Redesigning a nanobody against a DUF1904 domain-containing protein

The target was a DUF1904 domain-containing protein, with this sequence: MPHIVFRGITTEQLKHISKPLVEELAEICECGTDNFTLELPSSTFVFNGEEIEAFPLIEVKWFERGQEIRNRFAKAITTYVMDFGLPEVEVVFTVFTESAYYINGKHCAS

The starting nanobody, numbered sequentially along its chain, was: DVQLQESGGGLVQAGGSLRLSCAASGSVFDFLAMGWWRQAPGKEREFVARIDDDGYTFLADSVKGRFTISIDSAENTLALQMNRLKPEDTAVYYCFAVANRAYWGQGTQVTVSS

In silico complex, binder last:
């Protein structure tokens, strides 16, 4: 269940890429597109006491699938987001622990 | 300081084929990925295809089975083979490459007549 949080882009930008992006990520993971959650929270970037121009910062929260799959995820996300003309796209990964992830009160560990 | 130049666009009848090429020039880079987007009049740019540095490819659902993306390593050129073209494929096709940033070509027009 990858959960992907986007910052530094607009709602319209995310909507425009979301379908091909999720289709590609689902193919990479060999799973259904309904396993993906895309989220765009409101955020303010602050540096050295000042609000600064936002840059794309994307966090992938997922169950680990190894370095090769991670590289493909990062490339896919970067490719779709760089189309918006920003000079730098950052993608970071956070790994879920199965016994700590609950759906309707049941954790994902067997 | 990388320049991308597309070629191979033109006018073709529906059901026909075209082969687009994209040559990279300037500073030598290890690209992470190369690919194609397209833009029809009055529409946003639309993803078409990508090929990664390890040979993995992904094509948009609308072109799967009809288009093939490849890199000619001997000539360091990206190609897009477009078969069974439809009027809906009419667009300006842009080459892109990803390294330390995204690089874009100026585009080549593809027009598919019915």
């Amino acid at each position: 269940m990858p959960h992907i949080v986007f910052r530094g882009i607009t709602t319209e930008q995310l909507k425009h890429i979301s379908k091909p992006l999720v289709e590609e990520l689902a193919e990479i993971c060999e799973c259904g597109t309904d396993n993906f959650t895309l989220e765009l929270p409101s955020s303010t970037f602050v540096f050295n006491g000042e609000e600064i121009e936002a840059f794309p910062l994307i966090e992938v929260k997922w169950f680990e699938r190894g370095q090769e799959i991670r590289n493909r995820f990062a490339k896919a996300i970067t490719t779709y987001v760089m189309d918006f003309g920003l000079p730098e796209v950052e993608v970071v990964f956070t790994v879920f622990t199965e016994s700590a992830y609950y759906i309707n009160g049941k954790h994902c560990a067997s | 300081d990388v320049q991308l130049q597309e070629s191979g666009g033109g006018l073709v009848q529906a059901g026909g084929s075209l082969r687009l090429s994209c040559a990279a020039s300037g500073s030598v880079f290890d690209f992470l990925a190369m690919g194609w987007w397209r833009q029809a009049p009055g529409k946003e740019r639309e993803f078409v295809a990508r090929i990664d540095d390890d040979g993995y490819t992904f094509l948009a659902d609308s072109v799967k089975g009809r288009f093939t993306i490849s890199i000619d390593s001997a000539e360091n050129t990206l190609a897009l083979q477009m078969n069974r073209l439809k009027p809906e494929d009419t667009a300006v096709y842009y080459c892109f490459a990803v390294a330390n940033r995204a690089y874009w070509g100026q585009g080549t027009q593809v027009t598919v007549s019915s």

All structures and binding outcomes described here were computed, and none was measured in an assay.

Step 1. Phe58→Arg, in the binder's CDR2, was disfavored by the calculation. The phenylalanine had lain against Glu23, Glu24 and Glu27 on a target helix. Arginine might seem a natural partner for three acids, yet the variant could not be placed reliably on the target. Perhaps a flat ring resting on the glutamates' carbon stems mattered more than complementary charge. The starting design remained the reference, the best design so far.

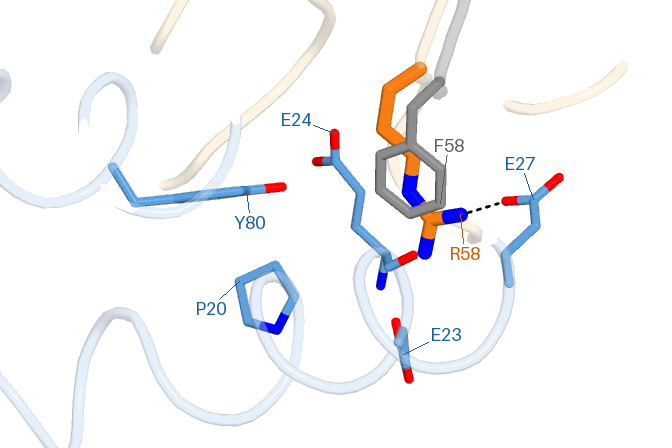
Phe58→Arg near target Glu23, Glu24 and Glu27, with the old side chain in gray, the new one in orange and target residues in blue. In every panel, a dashed line is a polar contact in that particular model; the discussion ignores those that don't recur across predictions.

Step 2. With Asp53→Ala and Asp54→Leu together in CDR2, predicted affinity fell. The aspartates had formed salt bridges with the target's Lys75 and Arg72, respectively. Neither hydrocarbon side chain could replace such a bridge, and no trustworthy pose emerged. Lost charge pairing was a likely cause, though the two swaps could not be judged separately.

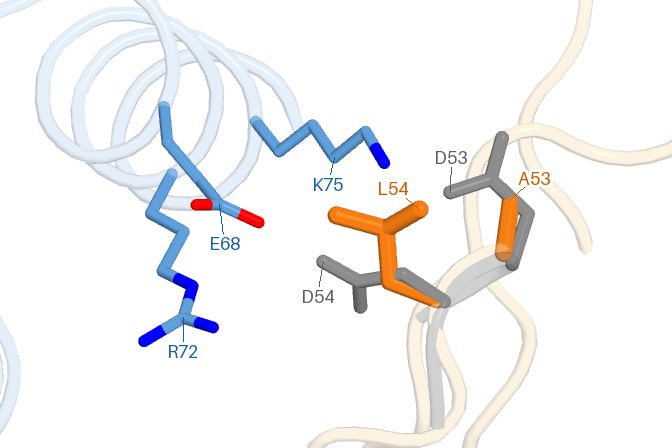
Asp53→Ala and Asp54→Leu, laid onto the earlier pose, with target Glu68, Arg72 and Lys75.

Step 3. Tyr56→Arg, also in CDR2, was predicted to impair binding. The tyrosine had packed against the target's Arg72, and aromatic rings make good surfaces for an arginine's flat, charged end. The swap presumably traded that fit for repulsion between positive charges, although the binding geometry was too uncertain to show it.

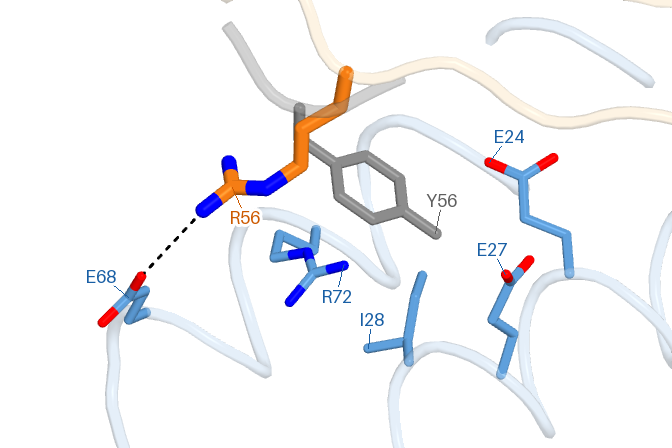
Tyr56→Arg near target Glu27, Glu68 and Arg72.

Step 4. The calculation disfavored Arg50→Asn in CDR2. The arginine had made a salt bridge with the target's Glu24 while leaning on its Thr79. Asparagine, short and neutral, probably lacked both the reach and the charge for that job, and the model found no convincing complex.

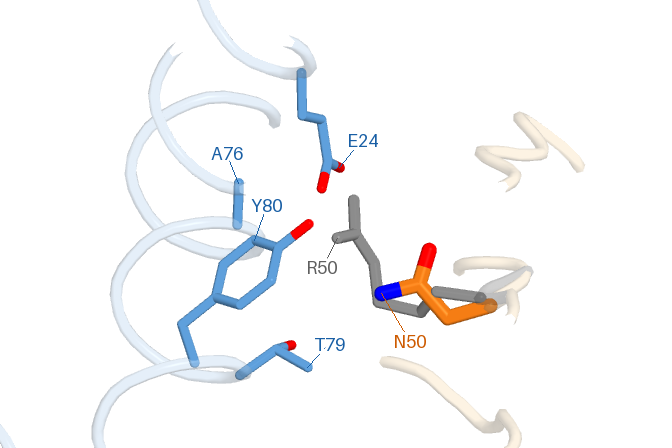
Arg50→Asn, laid onto the earlier pose, with target Glu24, Thr79 and Tyr80.

Step 5. Two CDR2 swaps, Asp52→Glu and Phe58→Gly, were expected to hurt. Asp52 had rested against the target's Lys75, and Phe58 against its three glutamates. Glutamate kept the charge and added length, whereas glycine removed the ring entirely. The missing ring seemed the likelier problem, but with two changes and no dependable pose, that remained a guess.

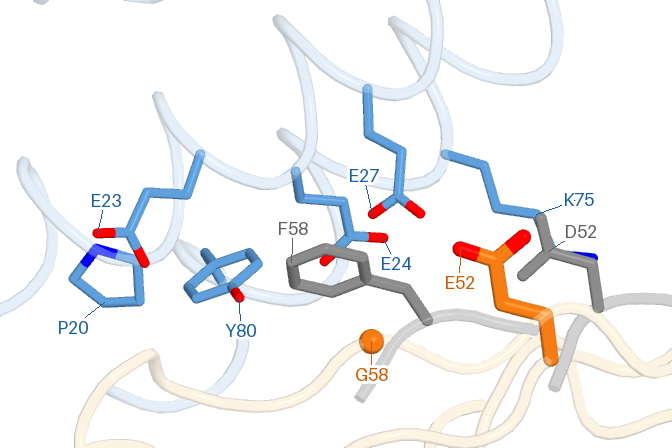
Asp52→Glu and Phe58→Gly with target Glu23, Glu24, Glu27 and Lys75.

Step 6. Arg50→Leu with Phe58→Tyr, again in CDR2, was computed to be unfavorable. Leucine could not continue the salt bridge to the target's Glu24, and tyrosine added a hydroxyl to the ring that had packed on that same acid and its neighbors. The variant's position on the target was unresolved. The result fitted a need for positive charge at binder position 50 without isolating it.

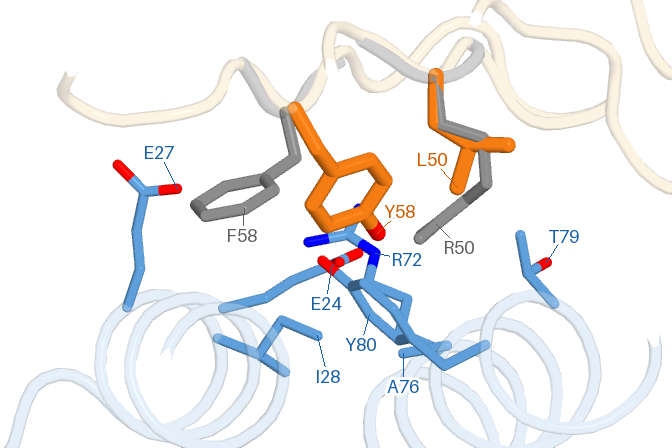
Arg50→Leu and Phe58→Tyr, laid onto the earlier pose, with target Glu24, Glu27 and Thr79.

Step 7. Predicted affinity fell with Tyr56→Asp in CDR2. An acid might have paired with the target's Arg72, on which the tyrosine had packed, but no reliable pose was found. Since both charges had now fared worse here, the broad aromatic surface was probably what counted. The starting design was still the reference.

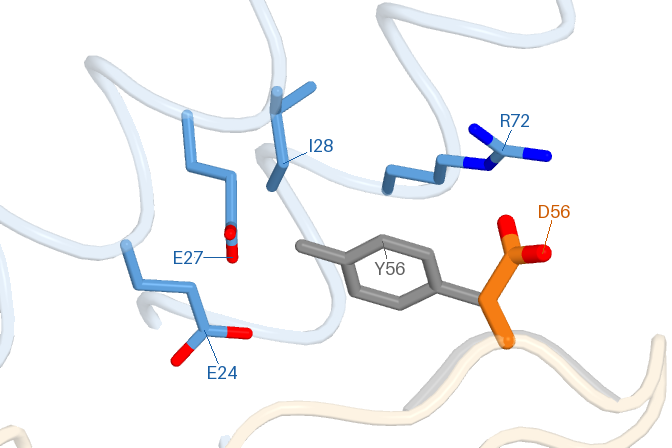
Tyr56→Asp, laid onto the earlier pose, with target Glu24, Glu27 and Arg72.

Step 8. Leu32→Ile in CDR1, together with Val98→Thr in CDR3, was favored by the calculation. Leu32 had packed on the target's Lys75, whereas isoleucine only grazed Lys75, Thr78 and Thr79. Thr98 kept the valine's contact with target Met82 and added one with Thr79. Elsewhere, the binder's Glu44 gained a hydrogen bond to target His16. Threonine has nearly valine's shape but carries a hydroxyl, which may have suited this partly polar helix face. Neither swap could take sole credit, and both entered the new reference.

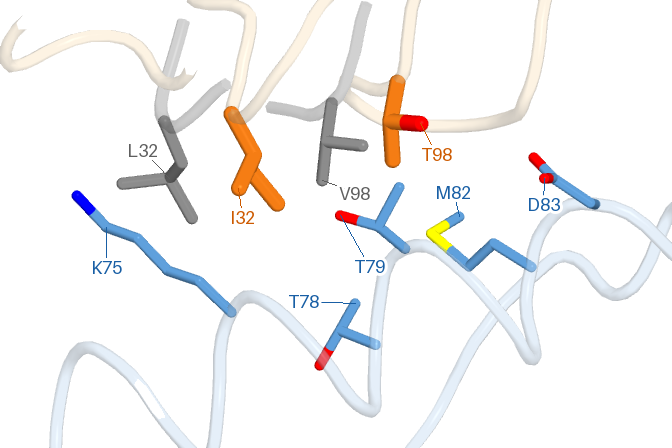
Leu32→Ile and Val98→Thr with target Lys75, Thr78, Thr79 and Met82.

Step 9. Ala33→Val, in CDR1, was predicted to impair binding severely. The alanine had only brushed the target's Thr79, which might have suggested a gap to fill. With two more methyl groups, however, the nanobody no longer docked convincingly. There was probably no room for a branched side chain, either against the target or within the binder itself.

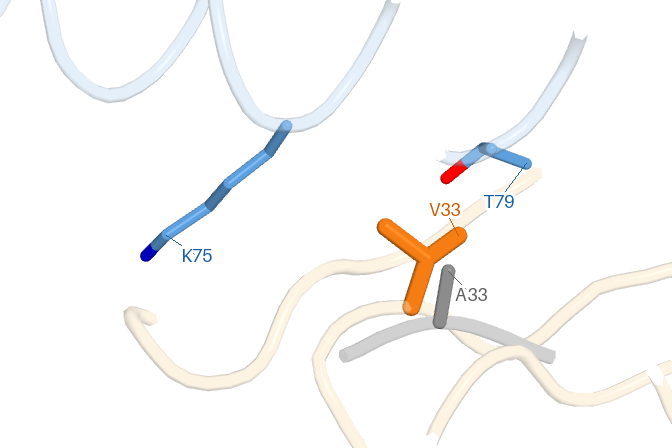
Ala33→Val near target Lys75 and Thr79.

Step 10. The calculation strongly disfavored Phe58→Leu in CDR2 combined with Thr98→Gly in CDR3. Leucine kept a hydrophobic group where the ring had met the target's glutamates, but lacked its flat face. Glycine removed the side chain that had packed on target Thr79 and Met82. The pose became uncertain, and either loss could have been responsible.

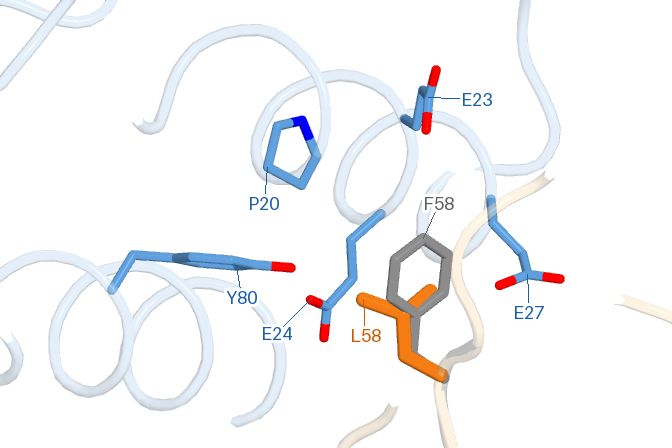
Phe58→Leu, laid onto the earlier pose, with target Glu23, Glu24 and Glu27.

Step 11. On its own, Phe58→Tyr in CDR2 was computed to be unfavorable. The ring still packed on the target's Glu24 and Glu27, but no longer on Glu23. Binder Trp37 lost its packing on target His16, and binder Asp54 its salt bridge to target Arg72, while binder Tyr56 gained a hydrogen bond to target Glu68. The extra hydroxyl may have nudged the interface out of its best fit. That a pose survived also hinted that Leu50 had been the more disruptive swap in step 6, although the reference had since changed.

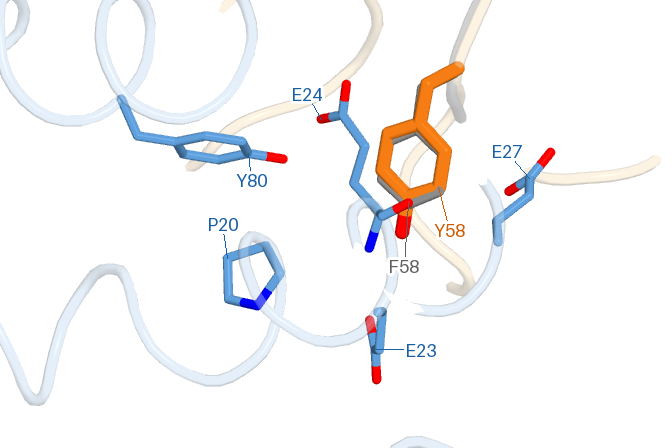
Phe58→Tyr with target Glu23, Glu24 and Glu27.

Step 12. With Arg50→Lys in CDR2, predicted affinity rose. Lysine preserved the salt bridge to the target's Glu24 and packed on Tyr80 instead of Thr79. Binder Ile32 settled against target Thr78. As in step 11, the Tyr56 hydrogen bond appeared and the Asp54 bridge to Arg72 disappeared, so that exchange alone could not explain either outcome. Unlike asparagine or leucine, lysine retained reach and positive charge, and its slimmer tip may have fitted better than arginine's. This design became the reference.

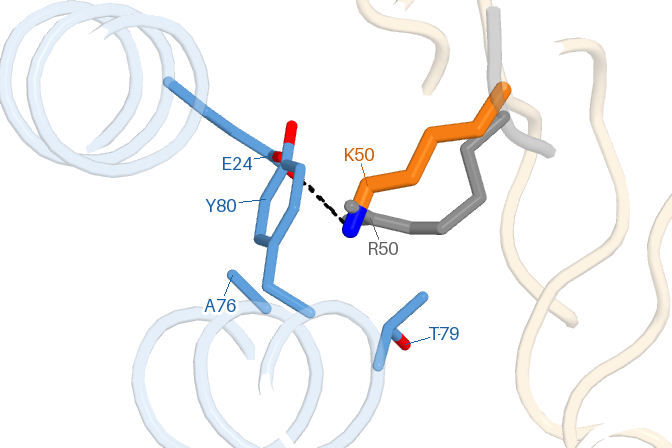
Arg50→Lys with target Glu24, Thr79 and Tyr80.

Step 13. The CDR3 pair Arg101→Ser and Ala102→Gly was expected to help. Arg101 had made only glancing contact with the target's Met82, and Ala102 had packed on it. Now Ser101 hydrogen-bonded to the backbone of target Gly85, and Gly102 made a backbone-to-backbone hydrogen bond with Met82. Target Asp83 gained packing from binder Phe96, a hydrogen bond from Thr98 and another, to its backbone, from Trp104. In exchange, Ile32 and Phe96 lost their packing on target Thr78 and Thr79, respectively. Smaller side chains probably let CDR3 approach the end of the target helix, where backbone groups are free to pair. The two swaps, untested separately, were carried forward in the reference.

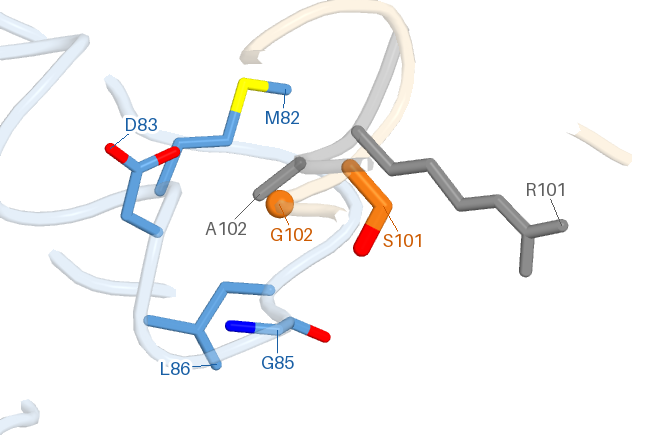
Arg101→Ser and Ala102→Gly with target Met82, Asp83, Gly85 and Leu86.

Step 14. Predicted affinity fell sharply with Asp53→Asn and Asp54→Leu in CDR2. In the reference, both aspartates now formed salt bridges with the target's Lys75. Asparagine kept the size of an aspartate and some hydrogen-bonding ability, yet the variant had no credible pose. As in step 2, this suggested that the loop needed negative charge, without showing which acid mattered more.

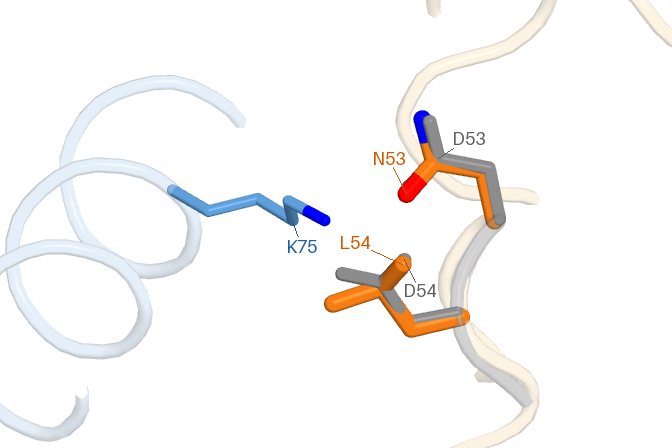
Asp53→Asn and Asp54→Leu, laid onto the earlier pose, with target Lys75.

Step 15. Lys50→Gln with Phe58→Arg, both in CDR2, was computed to be highly unfavorable. Lys50 had bridged to the target's Glu24 and packed on its Tyr80, while Phe58 had covered the glutamate cluster. Glutamine offered length without charge, and arginine at 58 evidently did not compensate, since the complex could not be modelled with confidence. That arginine had already been disfavored alone, so the glutamine's share was unknown.

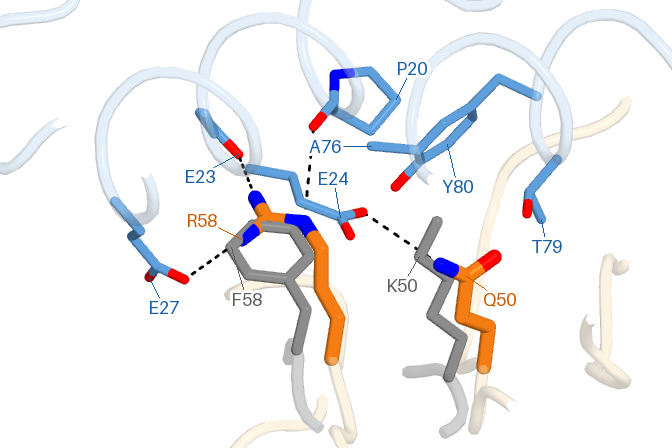
Lys50→Gln and Phe58→Arg with target Glu23, Glu24, Glu27 and Tyr80.

Step 16. Tyr56→Lys in CDR2 and Asn100→Lys in CDR3 were together expected to hurt badly. Lys56 still packed on the target's Arg72, but brought a like charge close to it. Asn100 had lightly touched target Met82, Leu86 and Pro87, and Lys100 brushed only Met82 and Pro87. The hydrogen bonds made by binder Ser101 and Gly102 were both lost. Repulsion at one site and a disturbed CDR3 at the other were both plausible causes.

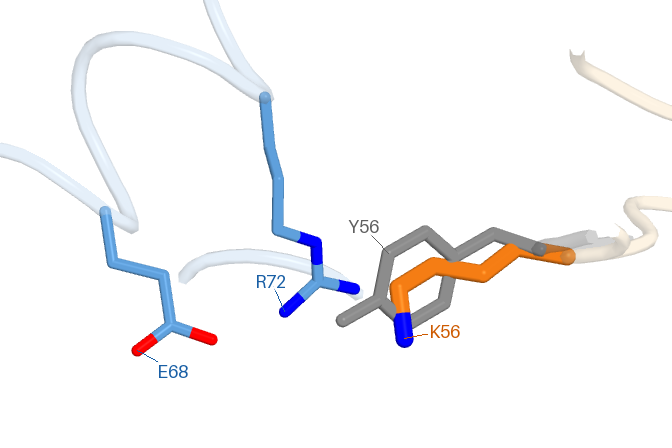
Tyr56→Lys with target Glu68 and Arg72.

The best design overall was the one from step 13, carrying Leu32→Ile, Arg50→Lys, Val98→Thr, Arg101→Ser and Ala102→Gly. The calculation favored it strongly over the start and placed its interface with confidence.

Its sequence was: DVQLQESGGGLVQAGGSLRLSCAASGSVFDFIAMGWWRQAPGKEREFVAKIDDDGYTFLADSVKGRFTISIDSAENTLALQMNRLKPEDTAVYYCFATANSGYWGQGTQVTVSS

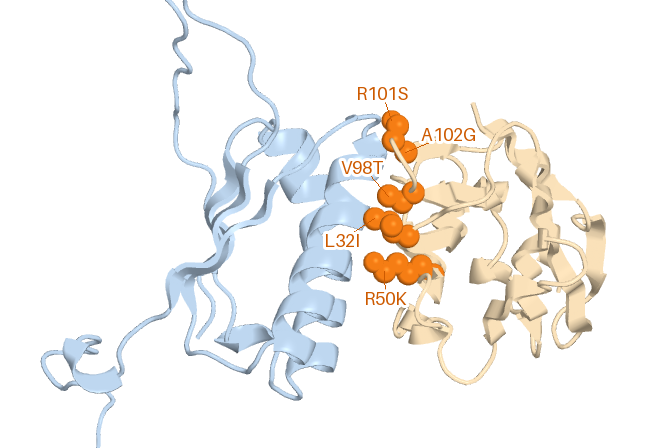
The whole final complex, with the target in pale blue, the binder in pale orange and the side chains that differ from the start as orange spheres.

So what did this target want from a binder? In CDR2, the predictions favored matched charges: a long positive side chain at 50, lysine over arginine, for target Glu24, and acids at 53 and 54 for target Lys75, with Asp52 packed alongside. They also favored aromatic rings against charged target residues, with Phe58 on Glu23, Glu24 and Glu27, and Tyr56 on Arg72.

In CDR3, the favored combination was Thr98, Ser101 and Gly102, small residues that hydrogen-bonded to target Met82, Asp83 and Gly85, supported by binder Phe96 and Trp104. The framework contributed too, though it was never varied. Trp37 and Phe47 packed on target Pro20 and Tyr80, and Lys64 paired with target Glu27, while Asp61 remained close to the like charge of target Glu23.

The predictions argued against enlarging the binder's Ala33 to valine, neutralizing position 50 or the 53–54 pair, and replacing either CDR2 ring with a charge, even one that looked complementary. At position 58, even an added hydroxyl was disfavored.